# Nanobody mutations against a hypervirulence associated TUDOR domain protein

The target is the hypervirulence associated protein TUDOR domain-containing protein from Enterobacterales, possibly just one domain of it.

Target sequence: MTFKLGDEVSWISSASGITKKKIGNVVDVIAPGVSVHKSKFKDDLDASTIPRKEESYVVCVGPRPGSRAKPKYYWPRVSALSLHKDK

Starting nanobody, numbered sequentially along the chain: EVQLVESGGGLVQAGGSLGLSCSASGLTVDYYSTGWYRQAPGKQREFVARINVAGVINYADTVKGRFTISRDNAKNTVYLQMNSLKPEDTAVYYCSSRYIGDDDYWGQGTLVTVSS

Computed backbone of the complex, before any changes:
């Protein structure tokens, strides 16, 4: 499944035994074989240096309105991503 | 508290140009999909232009080639430059911003009147 810049996507992530659904926007497209450190968001990611064999995506989860938190950037496995549909 | 404040509306002759601004507070515009809608008297509100989180721009067909949306992240402001204005562009123009998963936020609107 492929995505494009600006797509709203969701995925399930786990950290410290806590599972969360995350929702964000695709903000960069990473070509097969290219390190995510080549992304313009490299300094915003806590990411592996190992390139992936398939096209992948940097996803931004912005802070909620009214929050002074910084946005968070992720490099999820493509197999975990789905297009997010609003109701 | 989130606020979107439009400015720049007014009266302009057909063929003229006008620039609108949407100043945001309580949110950072580059993390949201922000754009412009308009509502003419007696008509439904319609989409005009949007710039999304990734910077991808979309226009309504009725304004393509005449209107330009832009974003200044340092000023937390989204602009709509309107050229070659027609009487049919007369409307209240609303700034709208969308946080993913939530409802849209709306400004109060600014009136644009295009006279012949």
């Amino acid at each position: 499944m492929t995505f494009k810049l600006g797509d709203e996507v969701s995925w399930i992530s786990s950290a410290s035994g806590i599972t969360k659904k995350k929702i964000g926007n695709v903000v960069d497209v990473i070509a097969p074989g290219v390190s995510v450190h080549k992304s313009k968001f490299k300094d915003d990611l806590d990411a592996s240096t190992i390139p992936r064999k398939e096209e992948s995506y940097v996803v931004c989860v912005g802070p909620r309105p009214g929050s002074r938190a910084k946005p968070k950037y992720y490099w999820p496995r493509v197999s975990a991503l789905s297009l997010h549909k609003d109701k | 508290e989130v606020q979107l404040v439009e400015s720049g509306g007014g009266l302009v002759q057909a063929g003229g140009s006008l620039g609108l601004s949407c100043s945001a507070s309580g949110l950072t515009v580059d993390y949201y999909s922000t754009g412009w809608y308009r509502q003419a008297p007696g008509k439904q509100r319609e989409f005009v232009a949007r710039i999304n989180v990734a910077g991808v721009i979309n226009y309504a067909d009725t304004v393509k080639g005449r209107f330009t949306i832009s974003r200044d992240n340092a000023k937390n402001t989204v602009y709509l430059q309107m050229n070659s204005l027609k009487p049919e562009d007369t409307a209240v123009y609303y700034c709208s911003s969308r946080y993913i998963g939530d409802d849209d936020y709306w400004g109060q609107g600014t009136l644009v009147t295009v006279s012949s």

Every structure described here, and every gain, loss or lack of change in binding, is a computational estimate rather than a measurement.

Candidate 1. Alanine went in place of the nanobody's Val56, a CDR2 residue that packed against the target's Leu5. Predicted binding was weaker, and the starting sequence remained the working design. No reliable pose emerged, but alanine may have been too short to cover the leucine.

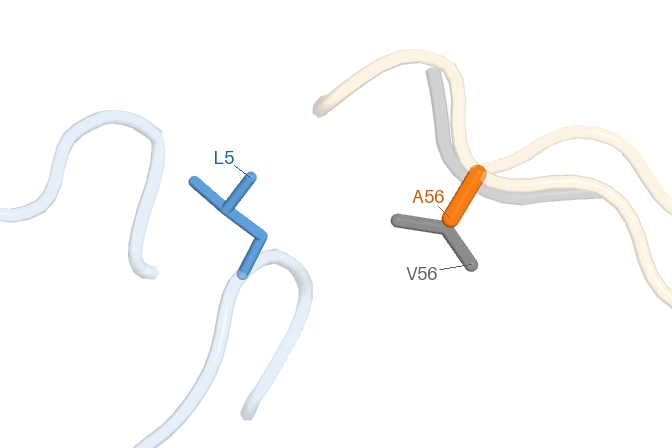
Alanine in place of Val56, overlaid on the earlier pose near target Leu5, with the old side chain gray, the new one orange and the target blue. Throughout, dashed lines are the polar contacts of just the one model drawn; the text counts only contacts that most of the models share.

Candidate 2. Leucine was tried in place of Val53 in CDR2, which rested against the target's Asn25. The mutation was predicted to destabilize the complex and was dropped. The binding geometry was uncertain; perhaps the longer side chain crowded that target strand.

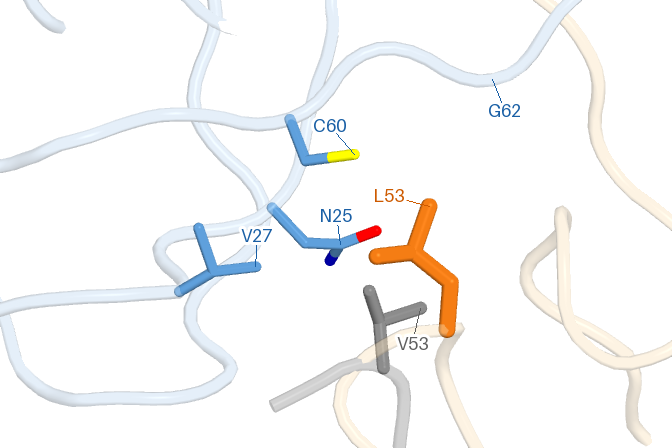
Leucine in place of Val53, with target Asn25, Val27, Cys60 and Gly62.

Candidate 3. CDR3 received alanine in place of Arg98 and methionine in place of Tyr105. The arginine had formed salt bridges with the target's Glu8 and Asp86, and the tyrosine had packed on its Pro65. Predicted binding weakened, so neither was kept. No dependable pose was found, and losing either the charge pairing or the aromatic ring could have been responsible.

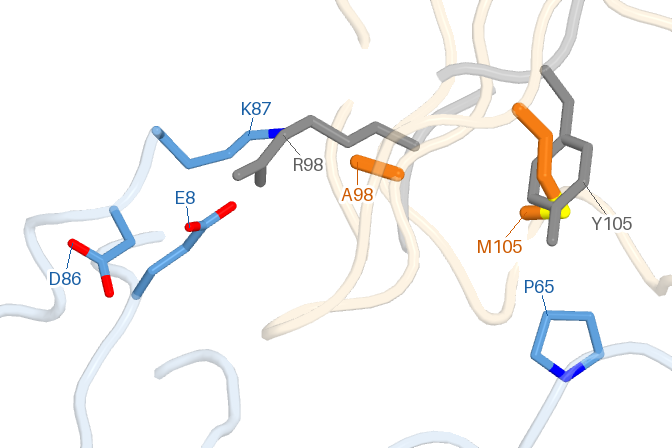
Alanine in place of Arg98 and methionine in place of Tyr105, with target Glu8, Pro65, Asp86 and Lys87.

Candidate 4. Aspartate went in place of both Gly26 and Tyr32 in CDR1. Gly26 had shared a backbone hydrogen bond with the target's Gly66, while Tyr32 had hydrogen-bonded to the backbone of target Pro63 and packed on Pro65. The pair was predicted to destabilize the complex and was discarded. The pose was unresolved, though a small, charged side chain seems a poor substitute for a ring lying against proline.

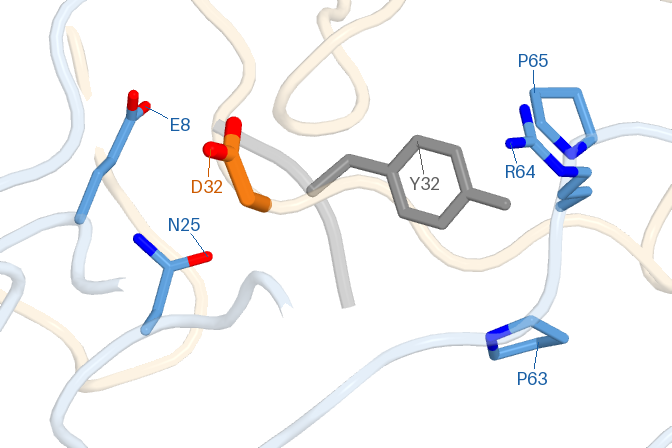
Aspartate in place of Tyr32, overlaid on the earlier pose near target Pro63, Arg64 and Pro65.

Candidate 5. Leucine was put in place of Gly101, a CDR3 residue that only grazed the target's Asp86. Predicted binding was weaker, and glycine stayed. With no trustworthy pose, the cause was unclear, although the loop may have needed glycine's flexibility.

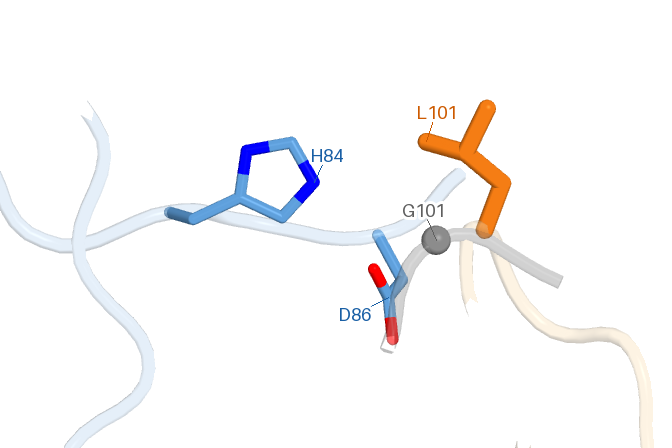
Leucine in place of Gly101, overlaid on the earlier pose near target His84 and Asp86.

Candidate 6. The sole mutation was arginine in place of Tyr32, the residue contacting the target's Pro63 and Pro65. It was predicted to destabilize the complex and was rejected. The model gave no firm pose. Arginine can donate hydrogen bonds but lacks an aromatic ring, which suggested that ring packing on proline mattered here.

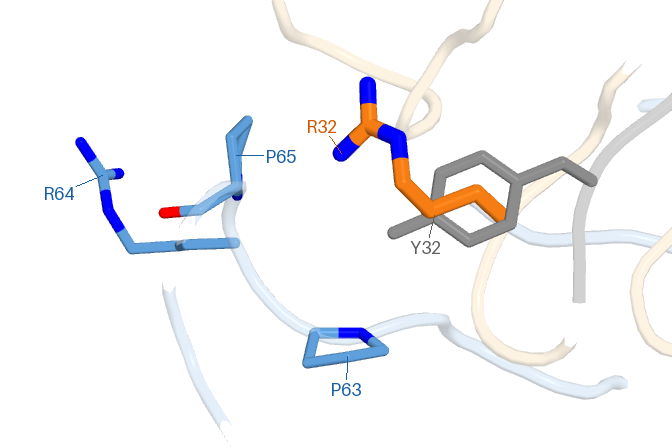
Arginine in place of Tyr32, with target Pro63, Arg64 and Pro65.

Candidate 7. Valine in place of Tyr31 in CDR1 was combined with leucine in place of Asn52 in CDR2. Tyr31 had packed on the target's Pro63 and Pro71, and Asn52 had brushed its Leu5 and Gly6. Predicted binding was about the same, and the working design stood. Without a credible pose, tolerance of both mutations could not be distinguished from offsetting effects.

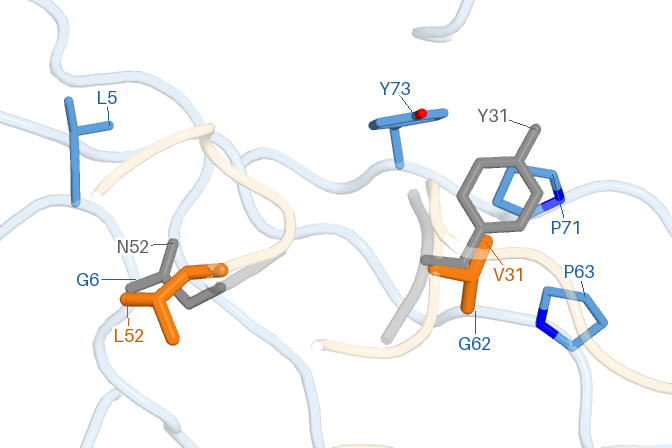
Valine in place of Tyr31 and leucine in place of Asn52, overlaid on the earlier pose near target Leu5, Gly6, Pro63 and Pro71.

Candidate 8. Isoleucine went in place of Ala54, which lay in CDR2 against the target's Leu5. Predicted binding fell, so the mutation was left behind. Its placement was uncertain, but the branched side chain may have been too bulky.

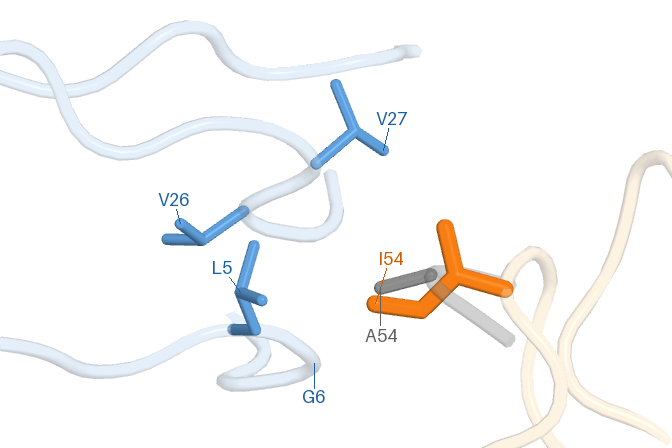
Isoleucine in place of Ala54, with target Leu5, Gly6, Val26 and Val27.

Candidate 9. Proline was tried in place of the same Ala54, beside the target's Leu5. It was predicted to stabilize the complex, and this candidate became the working design. Pro54 kept that contact and also reached the target's Gly6 and Val27. Its compact ring probably added nonpolar surface where isoleucine could not fit, and may have stiffened CDR2.

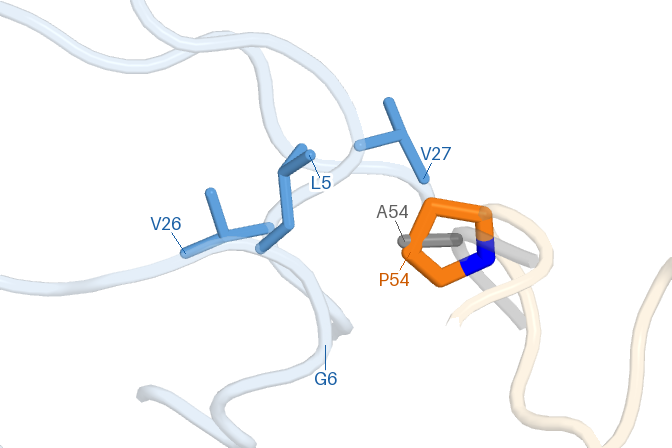
Proline in place of Ala54, with target Leu5, Gly6, Val26 and Val27.

Candidate 10. Leucine went in place of Gly26, the backbone partner of the target's Gly66, and methionine in place of Val56, which packed on its Leu5. Predicted binding hardly moved, and neither was adopted. Leu26 preserved the hydrogen bond, which involved no side chain. Met56 only skimmed Leu5, so its extra length apparently bought no packing.

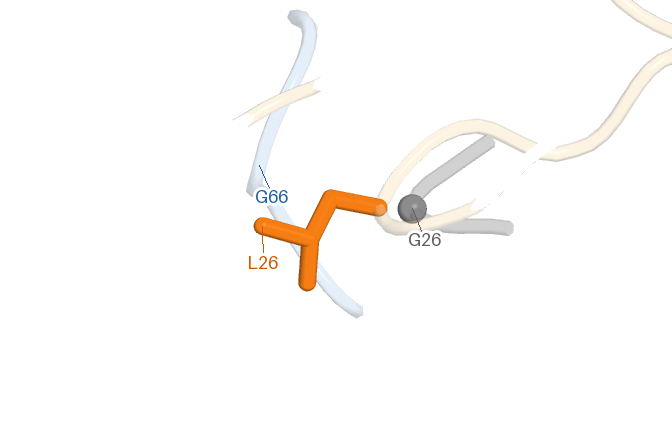
Leucine in place of Gly26, with target Gly66.

Candidate 11. Asparagine in place of Ser33 accompanied valine in place of Ile100. Ser33, in CDR1, had no stable target contact; Ile100, in CDR3, packed on the target's Glu8, Ile23 and Gly24. Predicted binding was much stronger, and both mutations entered the working design. Val100 kept those contacts and added target Asn25, Asn33 lightly touched target Glu8 and Asn25, and Tyr31 gained packing on target Cys60 and Gly62. The nanobody may have settled more closely against the strands, but neither mutation could be credited separately.

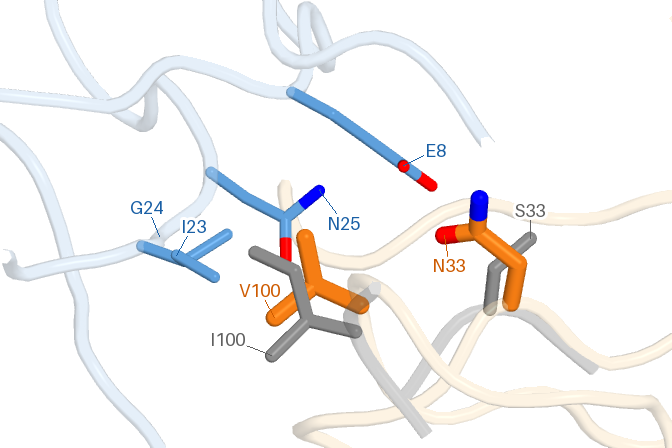
Valine in place of Ile100 and asparagine in place of Ser33, with target Glu8, Ile23, Gly24 and Asn25.

Candidate 12. Alanine returned in place of Pro54, which packed on the target's Leu5, Gly6 and Val27. The reversal was predicted to destabilize the complex, so proline stayed. Ala54 reached only Leu5, and Tyr31 lost the target's Cys60 and Gly62. Proline therefore seemed to help seat CDR1 as well as supplying its own contacts.

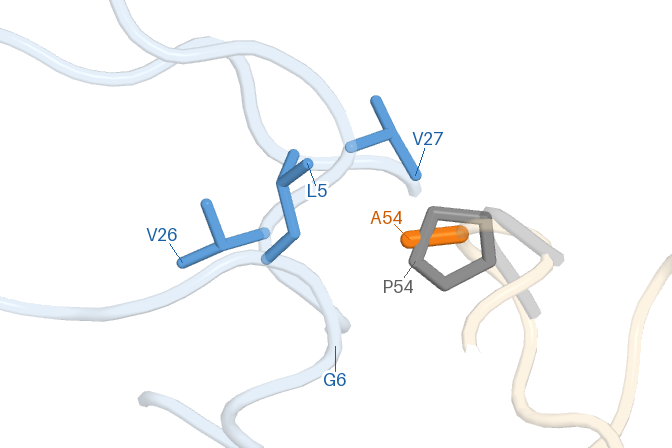
Alanine in place of Pro54, with target Leu5, Gly6, Val26 and Val27.

Candidate 13. Valine went in place of Tyr32, which engaged the target's Pro63 and Pro65, and threonine in place of Asn52, which skimmed its Leu5 and Gly6. Predicted binding was far weaker, and both were dropped. Val32 made no lasting contact, while Thr52 packed on target Gly6. Tyr31 lost target Cys60 and Gly62, and Val100 lost target Glu8. New hydrogen bonds from Asn33 and Tyr99, and new packing by Arg98, evidently did not compensate. Given candidate 6, the missing ring was the likelier cause.

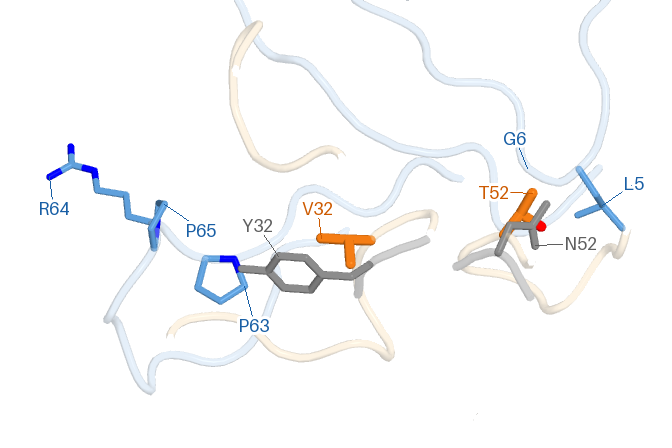
Valine in place of Tyr32 and threonine in place of Asn52, with target Leu5, Gly6, Pro63 and Pro65.

Candidate 14. Threonine was put in place of Val100, which lay across the target's Glu8, Ile23, Gly24 and Asn25. This was predicted to destabilize the complex greatly, and valine was retained. Thr100 held only Ile23. Tyr99 lost its hydrogen bond to target Gly62 and Tyr31 slipped off target Cys60 and Gly62, although the nanobody's Leu27 gained target Pro65. Threonine is shaped like valine but swaps a methyl for a hydroxyl, so this site probably needed a nonpolar side chain.

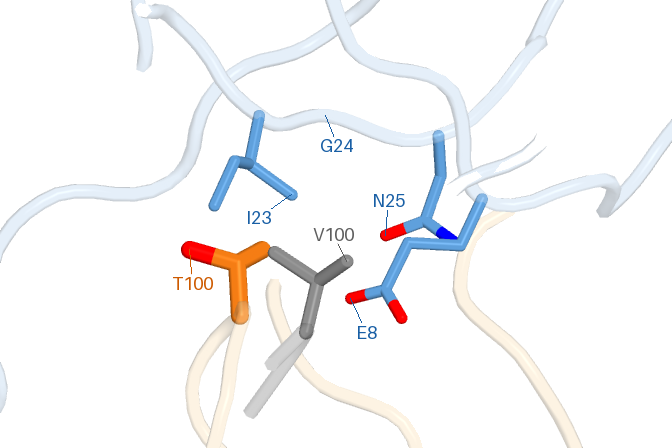
Threonine in place of Val100, with target Glu8, Ile23, Gly24 and Asn25.

Candidate 15. Proline went in place of Asp104, a CDR3 residue with no persistent target contact. Predicted binding was stronger, making this the working design. Pro104 also stayed clear of the target, while framework Val2 lost target Pro65 and Val100 lost target Asn25. The contacts did not explain the gain; a stiffer loop or the removal of a negative charge might.

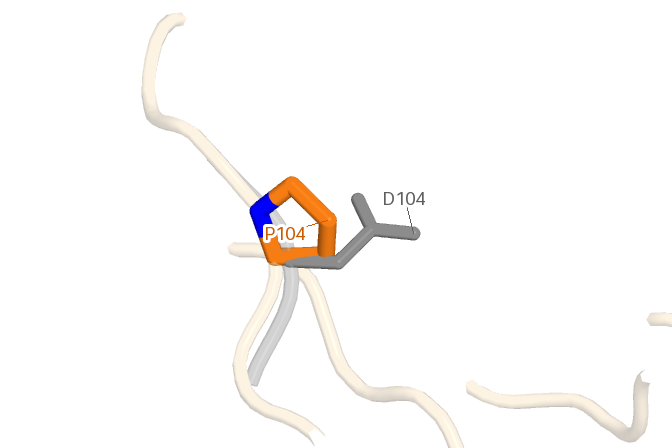
Proline in place of Asp104, with no target residue near enough to draw.

Candidate 16. Leucine in place of Asn52 was paired with asparagine in place of Tyr99. Asn52 had grazed the target's Leu5 and Gly6; Tyr99, in CDR3, had hydrogen-bonded to the backbone of its Gly62 and packed along Gly62, Pro63 and Arg64. Predicted binding dropped sharply, and neither was kept. Asn99 retained the hydrogen bond but packed only on Gly62, and Tyr31 lost target Cys60 and Gly62. Leu52 packed on target Gly6, and Val100 gained target His84. Since Leu52 had appeared in the neutral candidate 7, losing the tyrosine ring was the more plausible cause, though it was never tested alone.

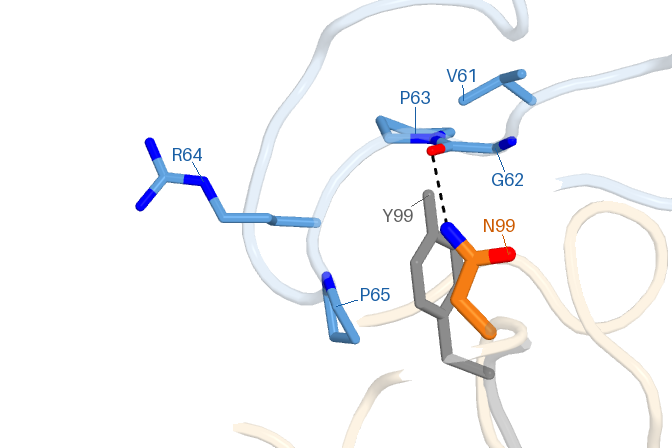
Asparagine in place of Tyr99, with target Gly62, Pro63, Arg64 and Pro65.

Candidate 17. Arginine went in place of Gly26, whose backbone bonded to the target's Gly66. Predicted binding was essentially unchanged, and the working design stood. The hydrogen bond survived, and Val2 regained target Pro65. As with leucine here, the side chain seemed to matter little.

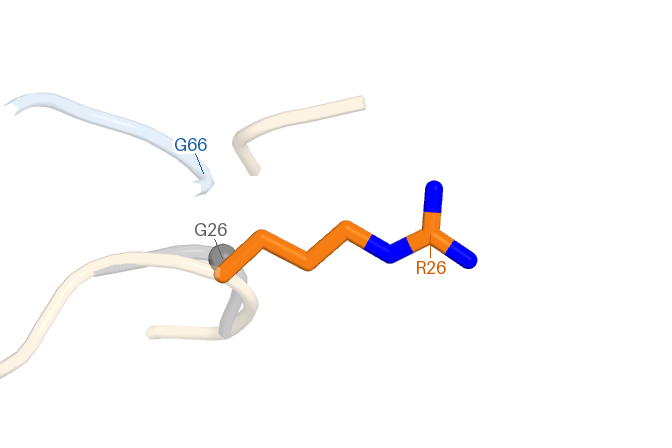
Arginine in place of Gly26, with target Gly66.

The best design overall was candidate 15, with asparagine in place of Ser33, proline in place of Ala54, valine in place of Ile100 and proline in place of Asp104. Its predicted binding was far stronger than the starting nanobody's, and its interface was modelled with moderate confidence.

Final sequence: EVQLVESGGGLVQAGGSLGLSCSASGLTVDYYNTGWYRQAPGKQREFVARINVPGVINYADTVKGRFTISRDNAKNTVYLQMNSLKPEDTAVYYCSSRYVGDDPYWGQGTLVTVSS

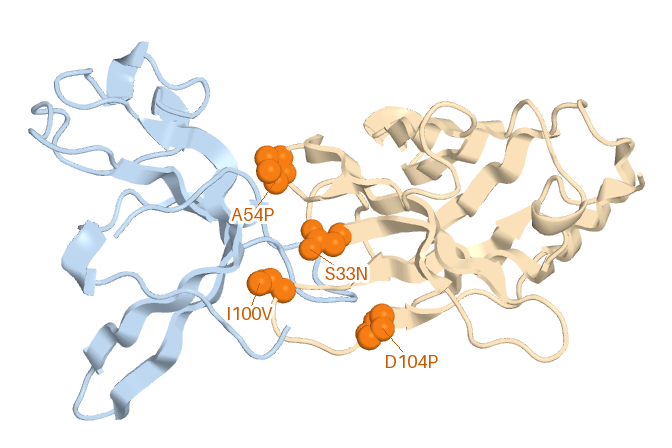
The final complex, with the target pale blue, the nanobody pale orange and the side chains that differ from the start as orange spheres.

Against this target, the predictions favored aromatic rings along the loop from Gly62 to Pro65, supplied most clearly by the nanobody's Tyr32 and probably Tyr99. Tyr31 and Tyr105 also packed there, with less evidence that they were essential. The target's strands and nearby Leu5 suited compact nonpolar side chains from the nanobody: Val100 against Glu8, Ile23 and Gly24, Val53 against Asn25, Pro54 against Leu5, Gly6 and Val27, and Val56 against Leu5. The final model also paired the nanobody's Arg98 and Asp103 with the target's Glu8 and Lys87, respectively.

Elsewhere on the nanobody, the predictions favored proline at 104 and keeping Asn33 alongside Val100, while position 26 bonded through its backbone and tolerated leucine or arginine. They argued against giving up the rings at 32 and 99, a polar side chain at 100, leucine at 53 or 101, isoleucine at 54, and trimming 56 to alanine.